A single leucine stood at the end of a helix, with lysines just before it and a glycine just after. It marked the binding site on our target, a helix-turn-helix type 11 domain-containing protein from a Clostridiaceae bacterium.

The target sequence: MNLSSMKYKIITTFKGTPTQKLLYGYMLDLDMEEVTLSFNKISRDLKLSRRAVIDNINKLCKLGIIRKIPRTGEDGGSLANKYKLM

The starting binder, a nanobody: QVQLVESGGGLVQAGGSLRLSCAASGFTSSIVSMHWYRQAPGKEREWVAAIIIIIGRIHYADSVKGRFTISRDNAKNTVYLQMNSLKPEDTAVYYCNVVYGESPDDPGSYWGQGTQVTVSA

In silico complex, binder last:
């Protein structure tokens, strides 16, 4: 299934809110392996509050659609999180 | 009422194969995702494989990629984990996890009781 078809399935079939659909589609456009997310960048790109981004990413994680990657050895001061779109 | 029945675990020699099954019943709405996890003695539970139903994507942990294959029987709501080229480090209790629901705000997340896989040298 190509990217456009997956986005169409999200819009038409996924029972999430418009914000959650938008975030899911955003994640599809990123690297499919592991991605470092900047909540500030997502907030700017989608015109969502940083809190709305964080809360809805966590909800997508509960659905098993996104998996949070355990961190090993953080260099300190980094606010970026690693996630895998499933 | 939702039920998950796992099967297919057992004792096998290194290099051997096993096929795990997770039969899901009682679901009246769409399954969102199905996962396999494993937990070895003294270790944290680790994710192994996933199938995301709505967009048709399959993913594997690096440690099992190329050796394990997740698949689904659409007619039976059953997920399989074909495990080939088994190694002693694959020894663990394997758990099936099914996530179902109409909304991210109220998902159903269900776990099997686990099936033991033991791989001898």

Residues are numbered sequentially along each chain, without an antibody numbering scheme. Every structure and every change in binding came from computation, and none was measured. Each round made substitutions in the template, the leading design at that point.

## Round 1

Through Ser33→Gly in CDR1, with Tyr100→Glu and Gly101→Tyr in CDR3, the binder was modified, and its predicted affinity fell sharply. Ser33 had hydrogen-bonded to the backbone of that target leucine, Leu63, while the other two had no stable contacts. The variant could not be placed reliably on the target, so the cause stayed open.

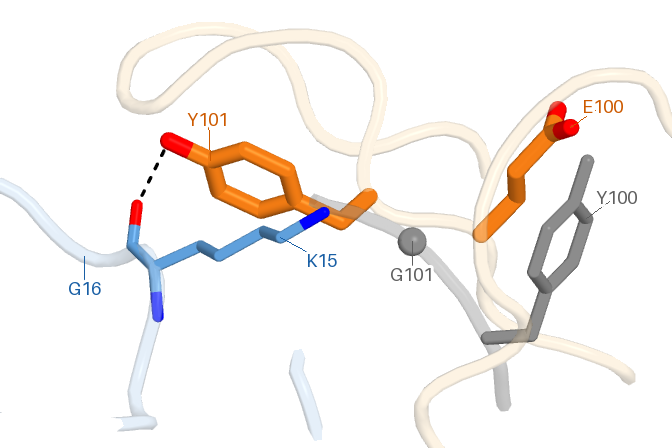
Gly101→Tyr and Tyr100→Glu near target Lys15 and Gly16, with old side chains gray, new ones orange and target residues blue. Each close-up shows one of several predicted models, with close polar atoms joined by dashes; the text counts only contacts that most of the models share.

## Round 2

When Ile52→Thr and Ile55→Val entered CDR2, and Glu102→Ser and Ser103→Val entered CDR3, the modelled complex was much weaker. Ile52 had rested on target Met86, and Ile55 on Met6, Ile10 and Tyr24. Trimming both may have cost hydrophobic contact, but no dependable structure emerged to show it.

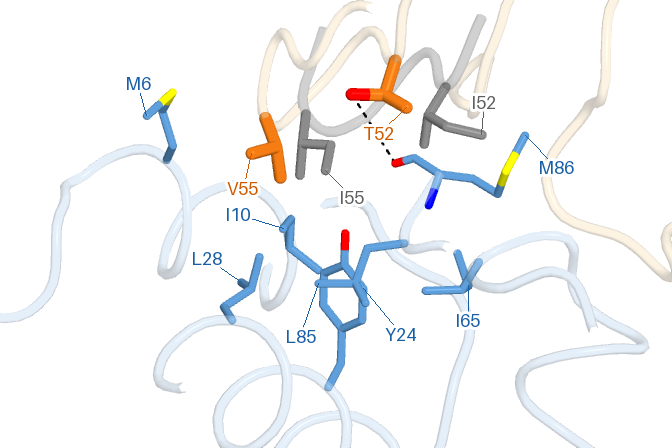
Ile55→Val and Ile52→Thr beside target Met6, Ile10, Tyr24 and Met86.

## Round 3

Glu102→Leu, alone in CDR3, was predicted to impair binding severely. The glutamate had no lasting hold on the target, yet with leucine the binding mode became uncertain. The contacts offered no explanation.

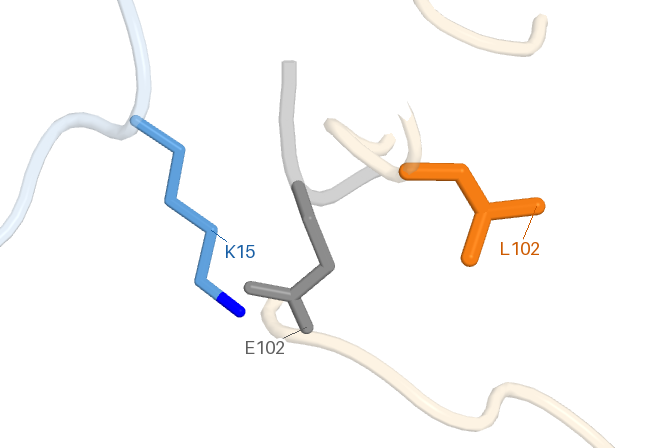
Glu102→Leu near target Lys15.

## Round 4

With Ile55→Val and Arg57→Ile in CDR2 and Ser103→Glu in CDR3, predicted affinity dropped steeply. Arg57 had lain along target Met6, Leu85 and Met86, while Ser103 only grazed Lys15. Branched isoleucine lacks arginine's reach, although the unresolved complex left the blame unassigned.

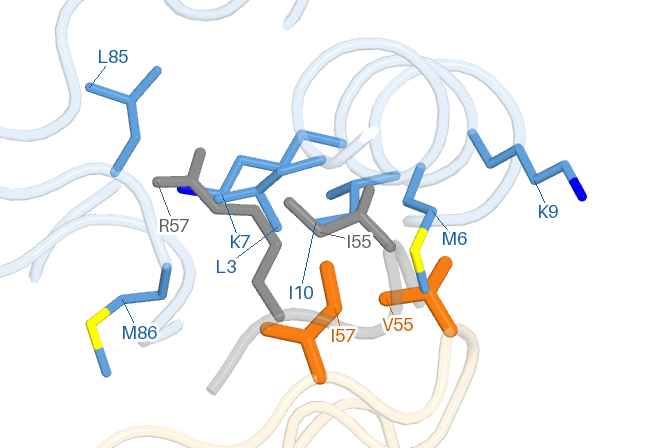
Ile55→Val and Arg57→Ile near target Met6, Ile10, Leu85 and Met86.

## Round 5

When Ile55→Val was combined with Ser103→Gly and Asp106→Thr in CDR3, the computed complex was far weaker, again without a trustworthy structure. Only Ile55 had made substantial target contact, but its valine replacement was never tested alone.

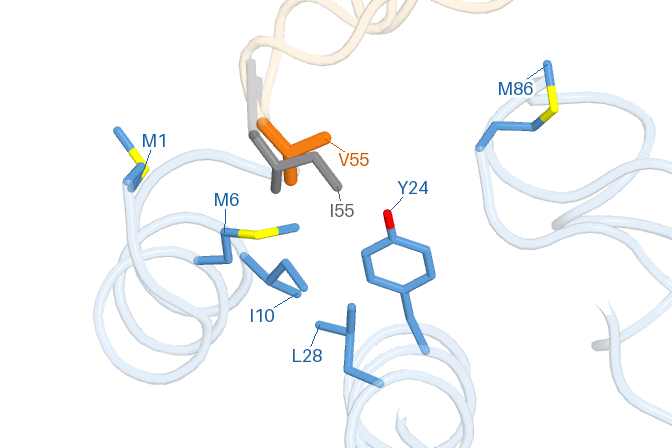
Ile55→Val beside target Met6, Ile10 and Tyr24.

## Round 6

Ser33→Ile, Ile54→Leu, Arg57→Lys and Glu102→Arg, spread across all three CDRs, were expected to damage binding badly. Isoleucine removed the hydroxyl that had bonded to target Leu63, and leucine reshaped a side chain that had met Thr13 and Phe14. No convincing arrangement was found, and the effects could not be separated.

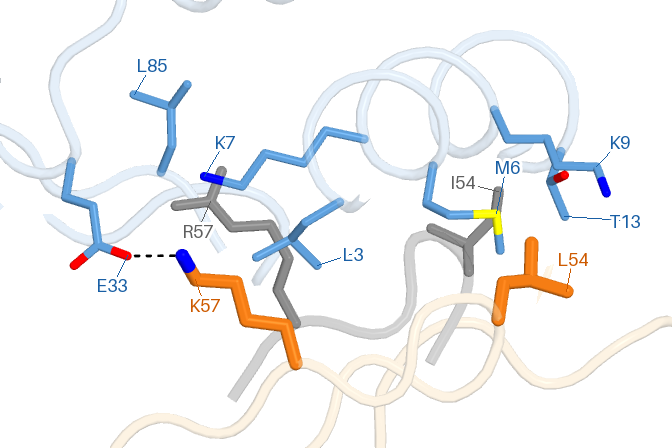
Arg57→Lys and Ile54→Leu near target Met6, Lys9, Thr13 and Leu85.

## Round 7

The binder took on Arg57→Val, Ser103→Asn and Asp105→Arg, and its expected affinity plunged. Asp105, in CDR3, had formed a salt bridge with target Lys59, so arginine there might have been repelled, though the variant's position was too uncertain to tell. The starting design remained the template.

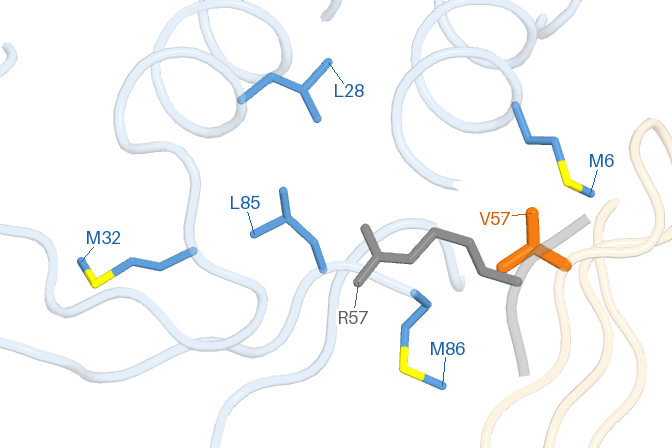
Arg57→Val near target Met6, Leu85 and Met86.

## Round 8

When Ser30→Asp in CDR1 and Ile55→Thr were introduced alongside Tyr100→Glu and Gly101→Tyr, the predicted complex was tighter. Position 30, previously unengaged, now formed a salt bridge with target Lys15. Tyr101 laid its ring against Lys15, Gly16 and Leu63 and hydrogen-bonded to Gln20, where glycine had offered nothing.

Glu100 only brushed Leu63, and Thr55 gave up most of isoleucine's hydrophobic contact, so a large side chain at 55 was evidently dispensable here. The same CDR3 pair had appeared in round 1, showing how much its companions mattered. All four substitutions entered the template, with none individually credited.

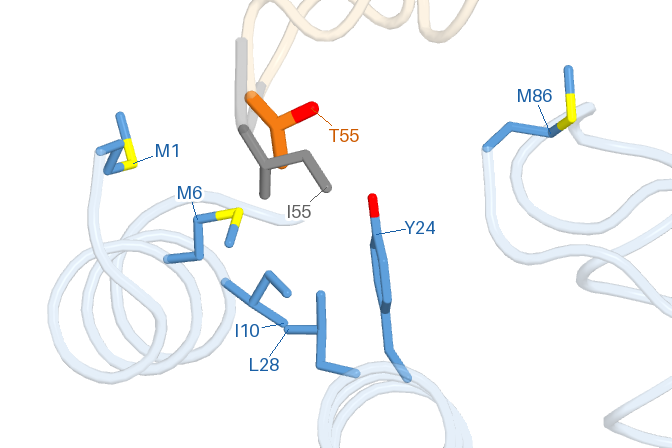
Ile55→Thr beside target Met1, Met6, Ile10 and Tyr24.

## Round 9

Val99→Ala, at the start of CDR3, was predicted to improve binding greatly. Alanine still touched target Leu63, as valine had. Nearby, the binder's Ser33 and His35 gained contact with target Gly64, and His35 hydrogen-bonded to its backbone. The smaller side chain seemingly let the binder settle closer to the helix end. Ala99 was carried forward.

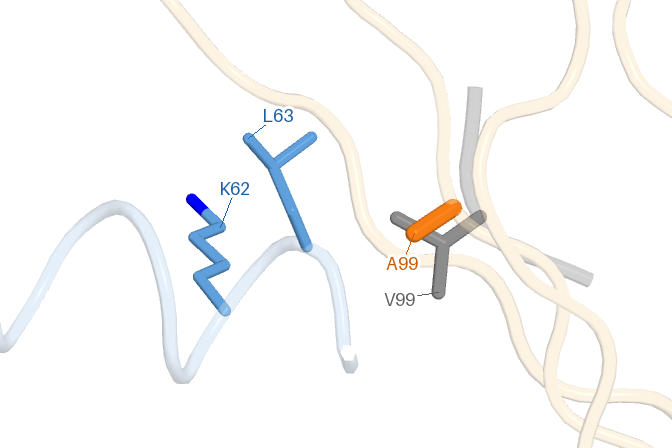
Val99→Ala beside target Lys62 and Leu63.

## Round 10

Arg57→Gly, with Asp105→Thr and Gly108→Asn in CDR3, altered the binder, and its modelled affinity fell. Glycine lost arginine's contacts with target Met6 and Met86, including a hydrogen bond to the Met86 backbone. Thr105 kept a backbone hydrogen bond to Lys59 but lost the salt bridge and the contacts with Thr17 and Gln20. Position 108 skimmed Lys62 either way. The losses at 57 or 105 could have been responsible, and the template stood.

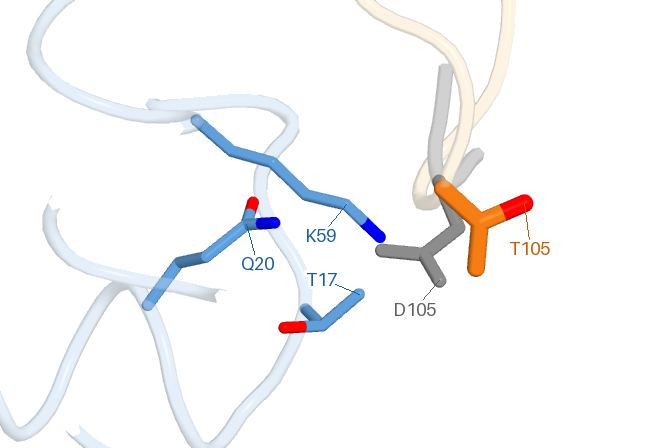
Asp105→Thr near target Thr17, Gln20 and Lys59.

## Round 11

When Ser33→Gly was introduced alone, the predicted complex was weaker. Serine had bonded to the backbone of target Leu63 and touched Gly64, and glycine kept neither contact. The binder's Asp30 also lost its salt bridge to Lys15, suggesting that CDR1 had loosened. Serine stayed.

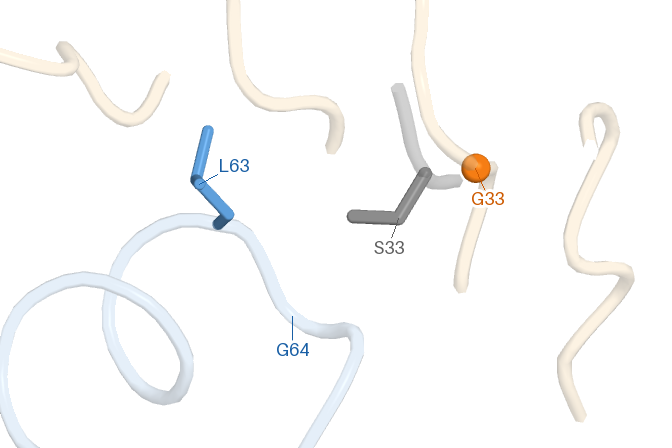
Ser33→Gly beside target Leu63 and Gly64.

## Round 12

Tyr101→Trp made little difference to computed binding. Like tyrosine, tryptophan covered target Phe14, Lys15, Gly16 and Leu63, but it touched Gln20 without a hydrogen bond. Aromatic coverage may therefore have mattered more than the hydroxyl. The template kept tyrosine.

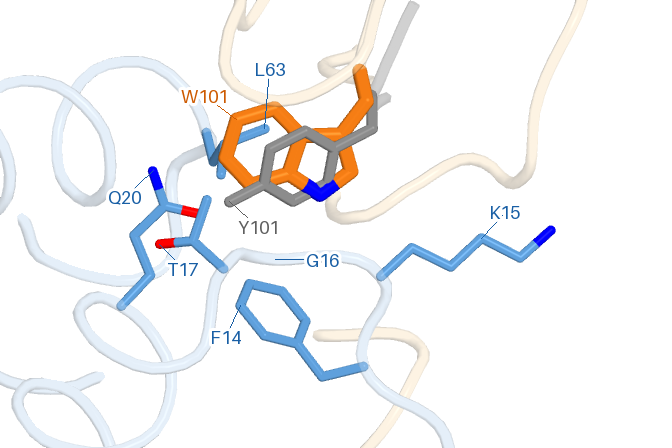
Tyr101→Trp among target Phe14, Lys15, Gly16, Gln20 and Leu63.

## Round 13

Through Val32→Ala, CDR1 was trimmed, and computed affinity declined. Both residues reached target Leu63, though the binder's Tyr101 lost its hydrogen bond to Gln20. Since round 12 had tolerated that loss, poorer hydrophobic filling seemed a plausible cause. Valine was retained.

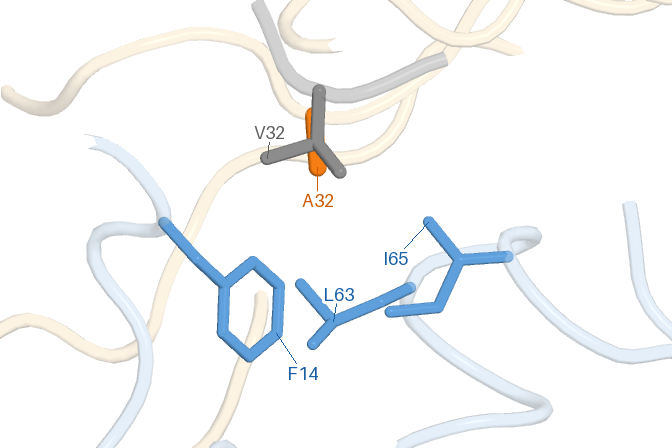
Val32→Ala near target Phe14, Leu63 and Ile65.

## Round 14

When Ser33→Thr was introduced, the modelled complex was about as tight as before. Threonine preserved the hydrogen bond to the target's Leu63 backbone and added contact with Leu63 and Ile65, while the binder's Arg57 lost its bond to Met86. Keeping the hydroxyl apparently sufficed, and the template was unchanged.

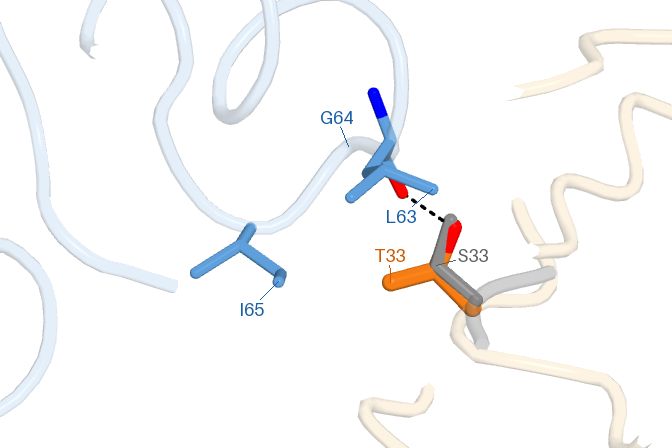
Ser33→Thr beside target Leu63, Gly64 and Ile65.

## Round 15

Ala50→Ser and Arg57→Ala in CDR2, with Gly108→Ser, were predicted to weaken binding greatly. Positions 50 and 108 remained at the fringes of target Met86 and Lys62. Ala57, however, lost Met6 and the hydrogen bond to Met86, and the binder's His35 lost its bond to Gly64. Removing arginine was the likeliest cause, though unproven, and the variant was dropped.

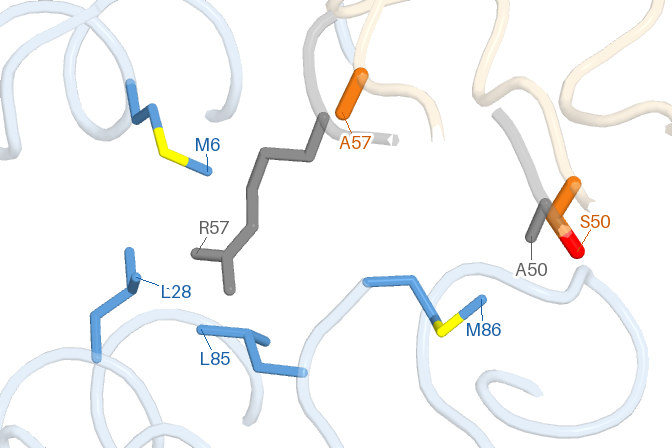
Arg57→Ala and Ala50→Ser near target Met6, Leu85 and Met86.

## Round 16

With Ser33→Gly, Ile53→Pro in CDR2 and Asp105→Ala, the binder's predicted affinity rose. Unlike in round 11, Gly33 hydrogen-bonded to target Leu63 through its own backbone, replacing serine's link. The binder's His35 gained contacts with Arg67 and Met86. Position 53 stayed off the target, though proline may have shaped its loop.

Ala105 shed the contacts with Thr17 and Gln20 and the Lys59 salt bridge, keeping only the backbone bond to Lys59. That salt bridge was thus dispensable in this combination. The three substitutions were adopted together, their separate contributions unknown.

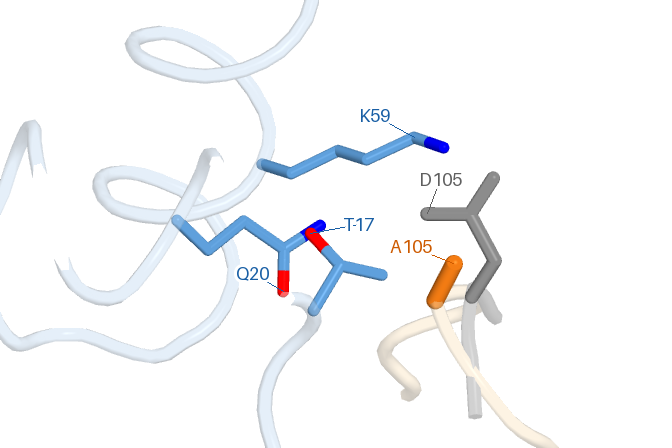
Asp105→Ala near target Thr17, Gln20 and Lys59.

## What the target wanted

The round 16 design was the best overall, with a confidently modelled interface and far stronger predicted binding than the start.

Its sequence: QVQLVESGGGLVQAGGSLRLSCAASGFTSDIVGMHWYRQAPGKEREWVAAIIPITGRIHYADSVKGRFTISRDNAKNTVYLQMNSLKPEDTAVYYCNVAEYESPADPGSYWGQGTQVTVSA

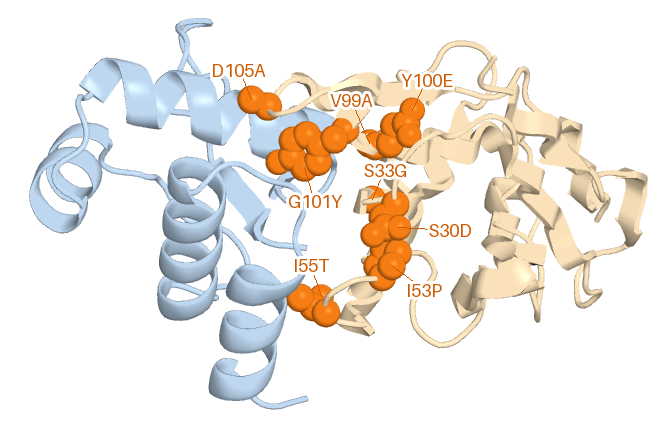
The final complex, with the target pale blue, the binder pale orange and side chains differing from the start as orange spheres.

The predictions favored a close fit around target Leu63, with valine at binder position 32 and small alanine at 99, the clearest single gain. They favored a hydrogen bond from position 33 to Leu63, supplied by serine, threonine or, in a suitable context, glycine's backbone. His35 bonded to neighboring Gly64, and an aromatic ring at 101 covered Phe14 through Gly16.

Around target Met86, the favored design kept the binder's Trp47, Ile52, His59 and long Arg57, which also formed a salt bridge with target Asp31. Hydrophobic Ile54 met target Ile10, Phe14 and Tyr24, while Pro107 lay against Lys59, Lys62 and Leu63.

The predictions argued against shrinking Val32, leaving position 33 without its hydrogen bond, and placing leucine at 102, at least in the starting design. Every variant that replaced Arg57 also fared worse, although that substitution was never made alone.